Reading a nanobody interface with a bacterial DUF5615 domain-containing protein

Target sequence: MKLLVDMNLSPRWVDVLADAGIEAAHWSAVGAFNAQDSEIMAYASASNCVGLTHDLDFGAILAATHGEKPSVVQIRAEDVSPDAIGKQIVIALRQMASELEEGALLTVDPNRTRLRLLPLQLRG

Starting nanobody (VHH) sequence: QLQLVESGGGLVQAGGSLRLSCTASGSTLLMGWFRQGPGKEREFVAVITVRRGRTYYVDSVKGRFTISRDNAKNTLYLQMNSLKSEDTAVYYCAAFLYEDYDYLYWGKGTRVTVSS

Predicted complex (target, then binder):
Amino acid sequence: MKLLVDMNLSPRWVDVLADAGIEAAHWSAVGAFNAQDSEIMAYASASNCVGLTHDLDFGAILAATHGEKPSVVQIRAEDVSPDAIGKQIVIALRQMASELEEGALLTVDPNRTRLRLLPLQLRG
Amino acid sequence: QLQLVESGGGLVQAGGSLRLSCTASGSTLLMGWFRQGPGKEREFVAVITVRRGRTYYVDSVKGRFTISRDNAKNTLYLQMNSLKSEDTAVYYCAAFLYEDYDYLYWGKGTRVTVSS
């Protein structure tokens, strides 16, 4: 399992994940600083990476497009620094590794972790 | 409950243009356009995220369609250029309100017919 860290998160995430034995790259080392979310998602899917992000855009696009990949981990916390939520993220990644390899949206906040398998099932 | 009201559909010749509009009665997280052609499943066309204005298009419309939003008016637009007969469909405005993505709200649809 390899993570692709979105531009809205610190590059320090790569080092913190590496210290936990989790391979990661920050988008700034992979592609253009001004890349569209669709370009980042396409790269994550083709490279079989799990996206790590702070915003809702990847999840919303997956839901709207009925997407099966990439898997995405959304951090929903006020402090998204590795110091604040890194341990919780590492634990969640280890617990949900199989689901994240097959296609999932994982939402993590300080109080809970929620997993949804892709493609997302929409009501309405 | 959120209401979505589409307008701008009609009959147009191939190569022509139309602009669809959709007004939302409340705040949304993401808005988009879907379409259902004759005898086909409803398919995604284009979406725009409300906060950052990020757009995503189905490949068959890239370069021809442009999605945009007027945040002050809560109005979604779809500029459709270089229309083809395969673009003939009922076009639906759709929206997510909540971060859980569980429920997609739909408008009633507006018909677009592209004649050859």

The site centres on the target's helical stretch from Leu56 to Thr65, which is largely nonpolar. Target Asp37, Asp55 and Asp57 form an acidic patch, and the target's tail, Leu120 to Gly124, offers leucines and exposed backbone. Both chains are numbered sequentially, without an antibody scheme, and residues belong to the binder unless marked as the target's. All structures and outcomes here are computed predictions, not assay results.

1. Suppose phenylalanine replaces Leu30 and tyrosine replaces Thr55. Does the nanobody become a poorer binder? No, it is predicted to be a better one, and it becomes the working design. Phe30 rests on target Ala60 as leucine does, while Tyr55 reaches target Gln36 from a previously idle position. That reach may outweigh the loss of Thr49's hydrogen bond to target Asp57, though neither substitution is tested alone.

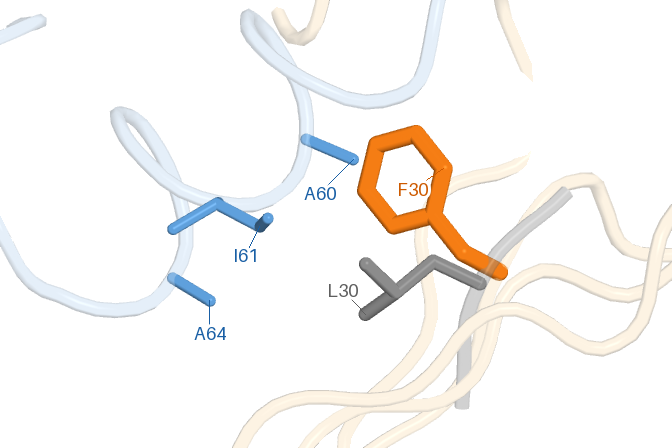
Phenylalanine in place of Leu30 near target Ala60, Ile61 and Ala64, with the old side chain gray, the new one orange and target residues blue. Only one of the repeated predictions is pictured each time, with dashes for its possible hydrogen bonds; the text counts only contacts that most of the models share.

2. How is binding affected by serine in place of Tyr101 and tryptophan in place of Tyr103? Very negatively, in the prediction, and no reliable bound arrangement emerges. Tyr101 nestles among target Gly59, Ala60, Ala63, Leu105 and Leu120, hydrogen bonding to target Gln74 and the backbone of target Leu56. Serine is probably too short for that role, and tryptophan may fit poorly where Tyr103 meets target Arg123 and Gly124.

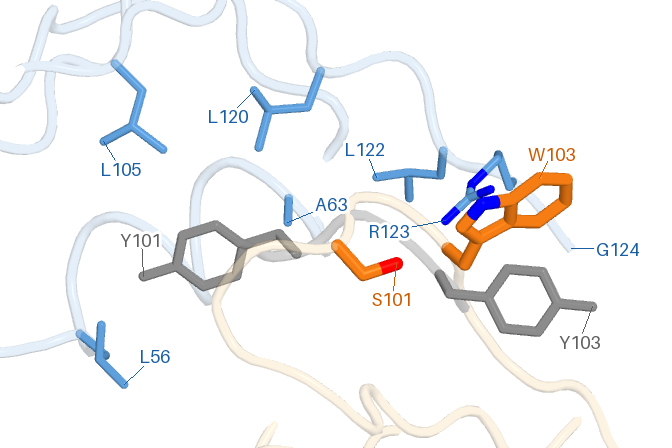
Serine in place of Tyr101 and tryptophan in place of Tyr103, overlaid on the earlier pose near target Leu56, Leu105 and Arg123.

3. Is the binder improved by isoleucine in place of Phe30 and leucine in place of Phe96? It appears so in the model, and both are carried forward. Ile30 extends its contact from target Ala60 to Ile61 and Ala64, whereas Leu96 only grazes the old ring's partners, target Ala63 and Leu122. Aliphatic side chains may settle more easily against this helix.

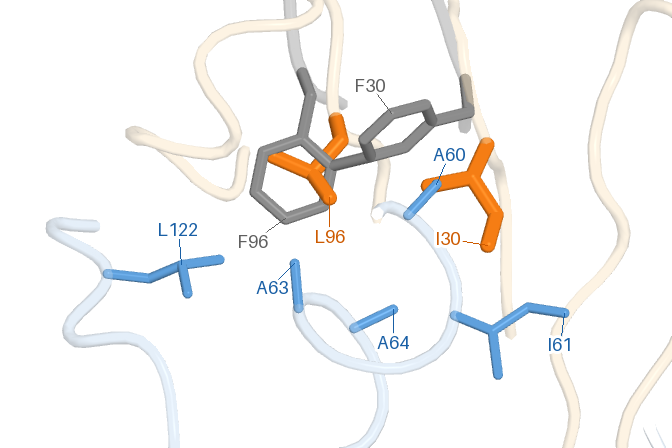
Isoleucine in place of Phe30 and leucine in place of Phe96, near target Ala60, Ile61, Ala64 and Leu122.

4. Claim: a variant with serine in place of Arg54 and phenylalanine in place of Leu96 binds about as well as the working design. True or false? False; predicted binding is worse. Ser54 hydrogen bonds to target Asp57 but gives up arginine's salt bridge to target Asp37. Phe96 regains its packing while Ile30 loses target Ile61 and Ala64, so either substitution could be responsible.

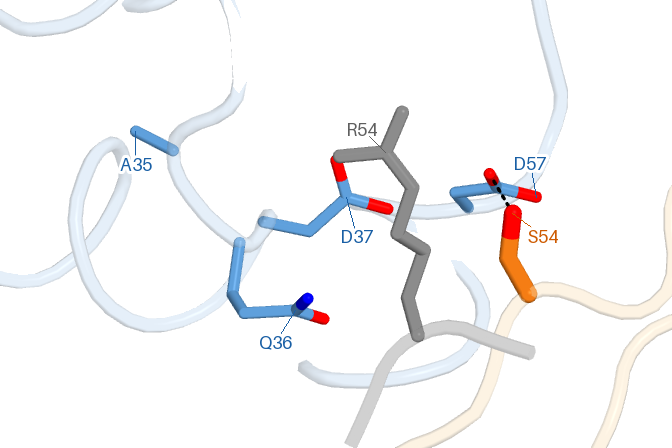
Serine in place of Arg54, near target Asp37 and Asp57.

5. With isoleucine in place of Leu29 and serine in place of Tyr101, does the binder lose grip? Yes, its modelled grip loosens greatly, leaving its placement uncertain. Leu29 lies against target Leu56 and Ala60, where a differently branched chain might sit awkwardly, but removing the Tyr101 ring seems the larger disturbance.

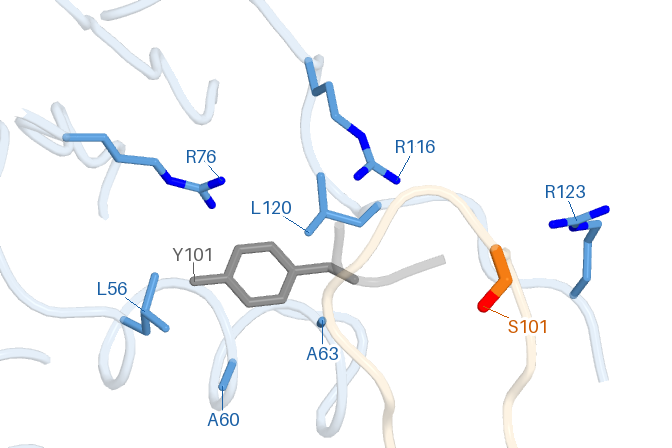
Serine in place of Tyr101, overlaid on the earlier pose near target Leu56, Ala63 and Leu120.

6. Does alanine in place of Arg52, with serine in place of Tyr56, strengthen binding? No, computed binding gets much weaker. Ala52 cannot keep arginine's salt bridge to target Asp55, and Ser56 hardly reaches target Ser38 and Ile61, which tyrosine covers. Lost charge pairing and lost packing probably both contribute.

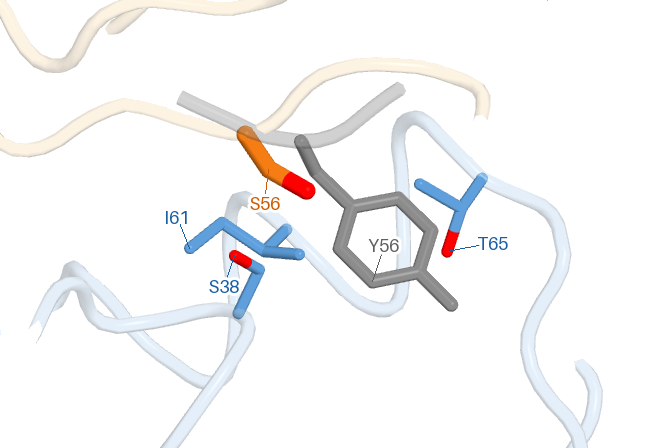
Serine in place of Tyr56, near target Ser38, Ile61 and Thr65.

7. Suppose valine replaces Ile30 and tyrosine replaces Leu104. Is this a poorer binder? Yes, a far poorer one by prediction. The shorter Val30 keeps only target Ala60. Tyr104 leans on target Leu122, but the backbone hydrogen bond from this position to target Arg123 disappears, suggesting a looser hold on both helix and tail.

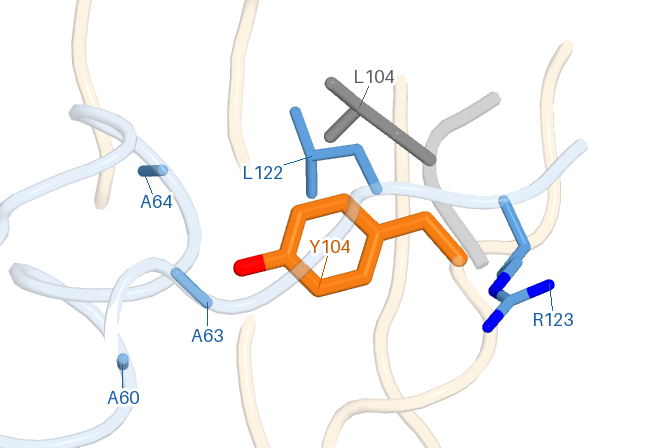
Tyrosine in place of Leu104, near target Ala64, Leu122 and Arg123.

8. How does binding respond to tyrosine in place of Ile30 and glutamate in place of Tyr101? Very negatively, according to the model, which finds no dependable fit. Tyr30 may crowd the helix around target Ala60, while Glu101 brings a charge to the mostly nonpolar niche that tyrosine fills.

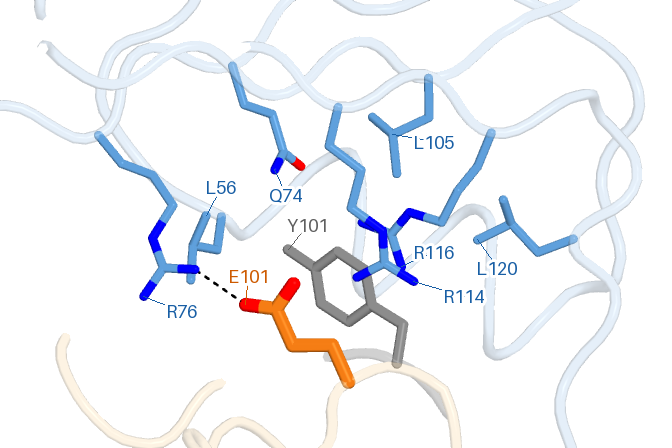
Glutamate in place of Tyr101, near target Gln74, Arg76 and Leu105.

9. Is the binder improved by tyrosine in place of Ile30 and glutamate in place of Tyr103? It appears not; predicted binding worsens sharply, and the new contacts cannot be trusted. Glutamate might seem a good partner for target Arg123, but it lacks the flat ring that lies there. The bulky Tyr30 could equally be the cause.

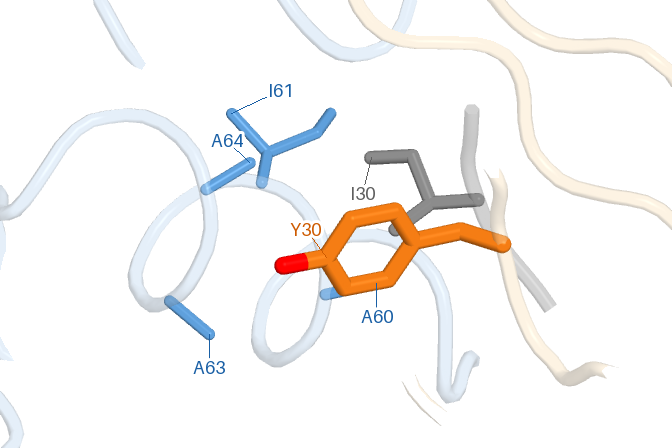
Tyrosine in place of Ile30, near target Ala60, Ile61 and Ala64.

10. Claim: lysine in place of Arg54, with aspartate in place of Tyr103, leaves binding about equal. True or false? False; it is computed to be far worse, with no settled docking. Lysine keeps the charge facing target Asp37 but offers less scope for hydrogen bonding, and aspartate probably cannot replace the ring against the target's tail.

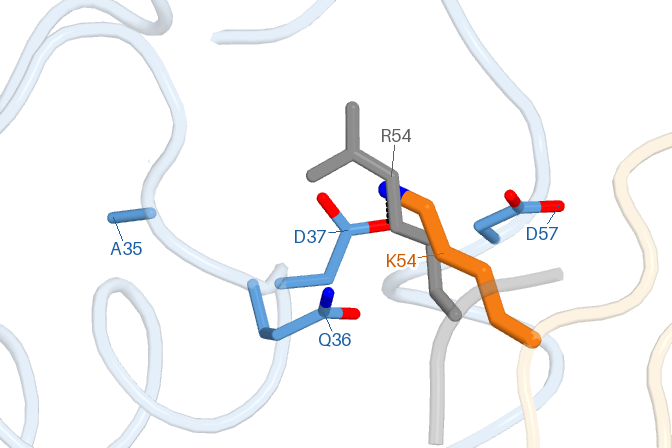
Lysine in place of Arg54, near target Asp37 and Asp57.

11. If valine replaces Thr49 and phenylalanine replaces Tyr103, does the binder lose grip? Yes, its grip is expected to loosen greatly. Each substitution removes a hydroxyl. Val49 still touches target Asp57 but loses the hydrogen bond, and Phe103 leaves target Arg123 and Gly124 for Ala63 as the binder shifts. Either hydroxyl may help to align the interface.

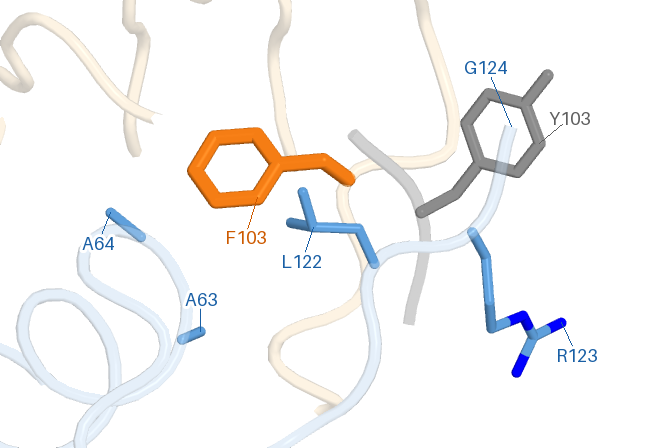
Phenylalanine in place of Tyr103, near target Ala63, Arg123 and Gly124.

12. Does tryptophan in place of Tyr56, with alanine in place of Tyr101, strengthen binding? No, predicted binding is much weaker, and no convincing complex forms. Alanine presumably leaves the niche by target Leu105 and Leu120 empty, which obscures whether tryptophan could suit target Ser38 and Ile61.

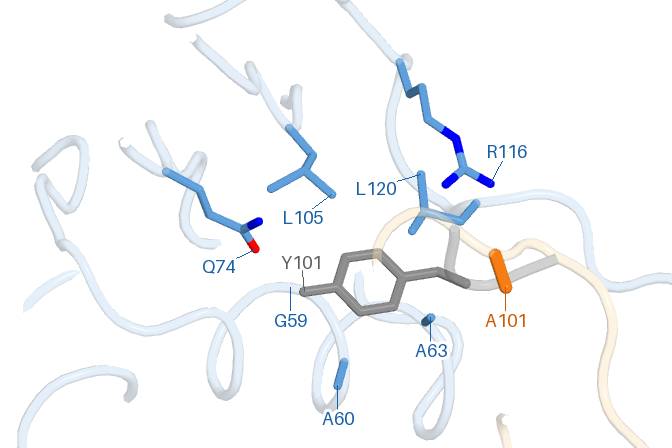
Alanine in place of Tyr101, near target Gln74, Leu105 and Leu120.

13. Suppose tyrosine replaces Arg52 and glycine replaces Tyr103. Does a poorer binder result? Yes, a much poorer one in the model, with its position unresolved. Tyrosine cannot form a salt bridge with target Asp55, and glycine removes the side chain against target Arg123 while possibly making the binder's loop too flexible.

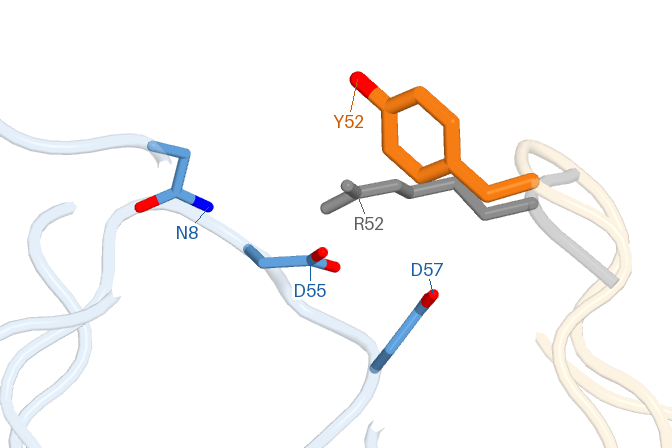
Tyrosine in place of Arg52, near target Asn8, Asp55 and Asp57.

14. How is binding affected by leucine in place of Ile30 and glutamate in place of Asp102? Very positively, by prediction, and this variant becomes the working design. Leu30 keeps target Ala60, Ile61 and Ala64, and Glu102 keeps the salt bridge and backbone hydrogen bond with target Arg123. Elsewhere, Arg52 gains a salt bridge to target Asp37 and Tyr55 settles against target Ser38. The unchanged partners at the substituted positions do not explain so large a gain.

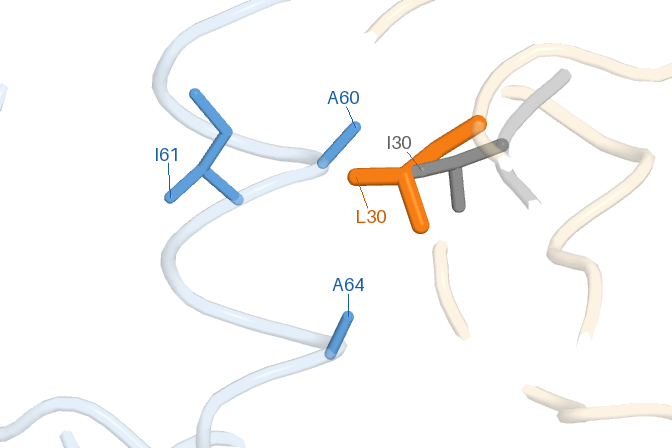
Leucine in place of Ile30, near target Ala60, Ile61 and Ala64.

15. Is the binder improved by methionine in place of Val47 and histidine in place of Thr49? It appears not; modelled binding falls steeply, without a credible bound structure. Val47 sits against target Ile61 and Thr65, and Thr49 hydrogen bonds to target Asp57. There may be no room for larger side chains so near the helix.

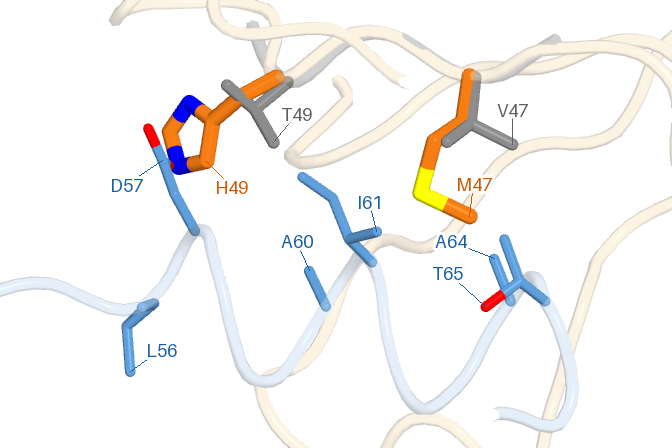
Methionine in place of Val47 and histidine in place of Thr49, overlaid on the earlier pose near target Asp57, Ile61 and Thr65.

16. Claim: aspartate in place of Thr49, with tyrosine in place of Arg51, makes little difference. True or false? False; predicted binding is far worse, and the geometry is uncertain. Asp49 would probably repel threonine's partner, target Asp57. Arg51 has no lasting contact, though its charge may complement the acidic patch from a distance.

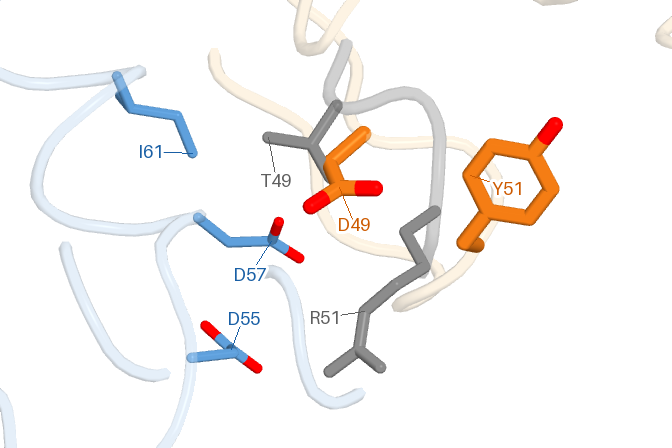
Aspartate in place of Thr49 and tyrosine in place of Arg51, overlaid on the earlier pose near target Asp55 and Asp57.

17. With histidine in place of Thr49 and valine in place of Tyr56, does the binder lose grip? Yes, its computed grip loosens severely, and it cannot be placed reliably. Both original residues touch target Ile61, where histidine may be too bulky and valine too short.

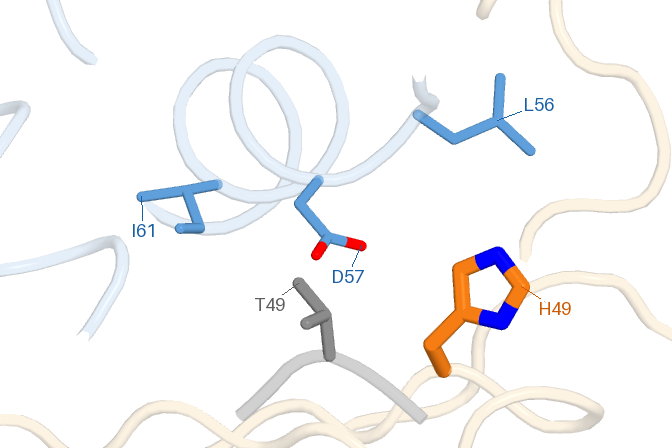
Histidine in place of Thr49, near target Leu56, Asp57 and Ile61.

18. Does asparagine in place of Arg54, with glutamate in place of Tyr101, strengthen binding? No, it is predicted to get weaker. Arg54's salt bridges, now with target Asp6, Asp55 and Asp57, give way to hydrogen bonds with target Asp37 and Asp57. Glu101 trades tyrosine's packing and hydrogen bonds for a salt bridge to target Arg76. These new contacts seem to compensate only partly.

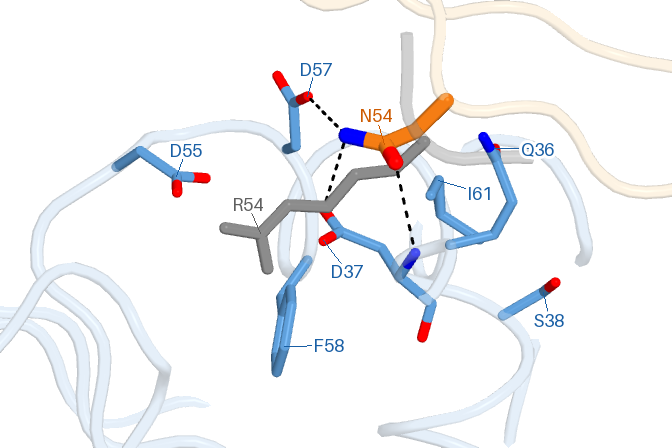
Asparagine in place of Arg54, near target Asp37, Asp55 and Asp57.

19. Suppose glutamine replaces Tyr55 and tyrosine replaces Leu96. Is the binder poorer for it? Yes, far poorer in the prediction, with no clear way of docking. Glutamine may not reproduce the ring's fit by target Gln36 and Ser38, and tyrosine may crowd the spot where Leu96 meets target Ala60.

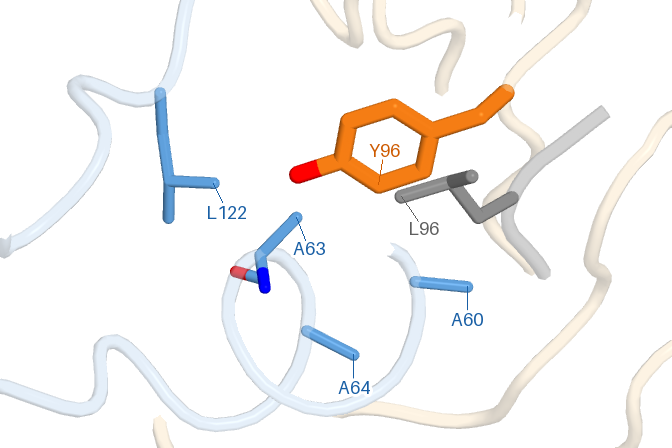
Tyrosine in place of Leu96, near target Ala60, Ala63 and Leu122.

The best design in the series comes from round 14: QLQLVESGGGLVQAGGSLRLSCTASGSTLLMGWFRQGPGKEREFVAVITVRRGRYYYVDSVKGRFTISRDNAKNTLYLQMNSLKSEDTAVYYCAALLYEDYEYLYWGKGTRVTVSS

It is predicted to bind far better than the start. It carries tyrosine in place of Thr55, leucine in place of Phe96 and glutamate in place of Asp102, with position 30 back at leucine.

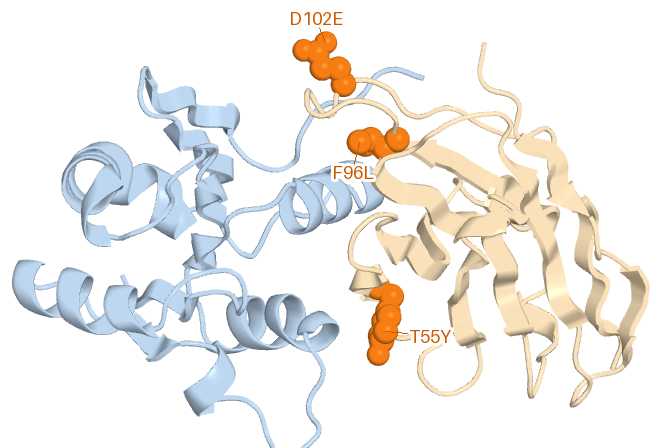
The whole final complex, with the target pale blue, the binder pale orange and side chains that differ from the start as orange spheres.

Because the substitutions come in pairs, preferences at single positions are inferences. Against the target's helix, the predictions favor aliphatic Leu30 and Leu96, compact Val47, and a small hydrogen bond donor such as Thr49. They favor tyrosine at 101 to fill the niche beside that helix, at 103 against the tail, and at 55 and 56 by target Gln36, Ser38 and Ile61. Arg52 and Arg54 complement the acidic patch, while Glu102 and Leu104 hold the backbone of target Arg123, the glutamate also pairing with its charge.

The predictions disfavor variants that replace those tyrosines or arginines, enlarge position 49 or make it acidic, or put tyrosine at 30, 96 or 104. Even conservative exchanges deserve caution, since a pair that merely removes hydroxyls brings a large predicted loss.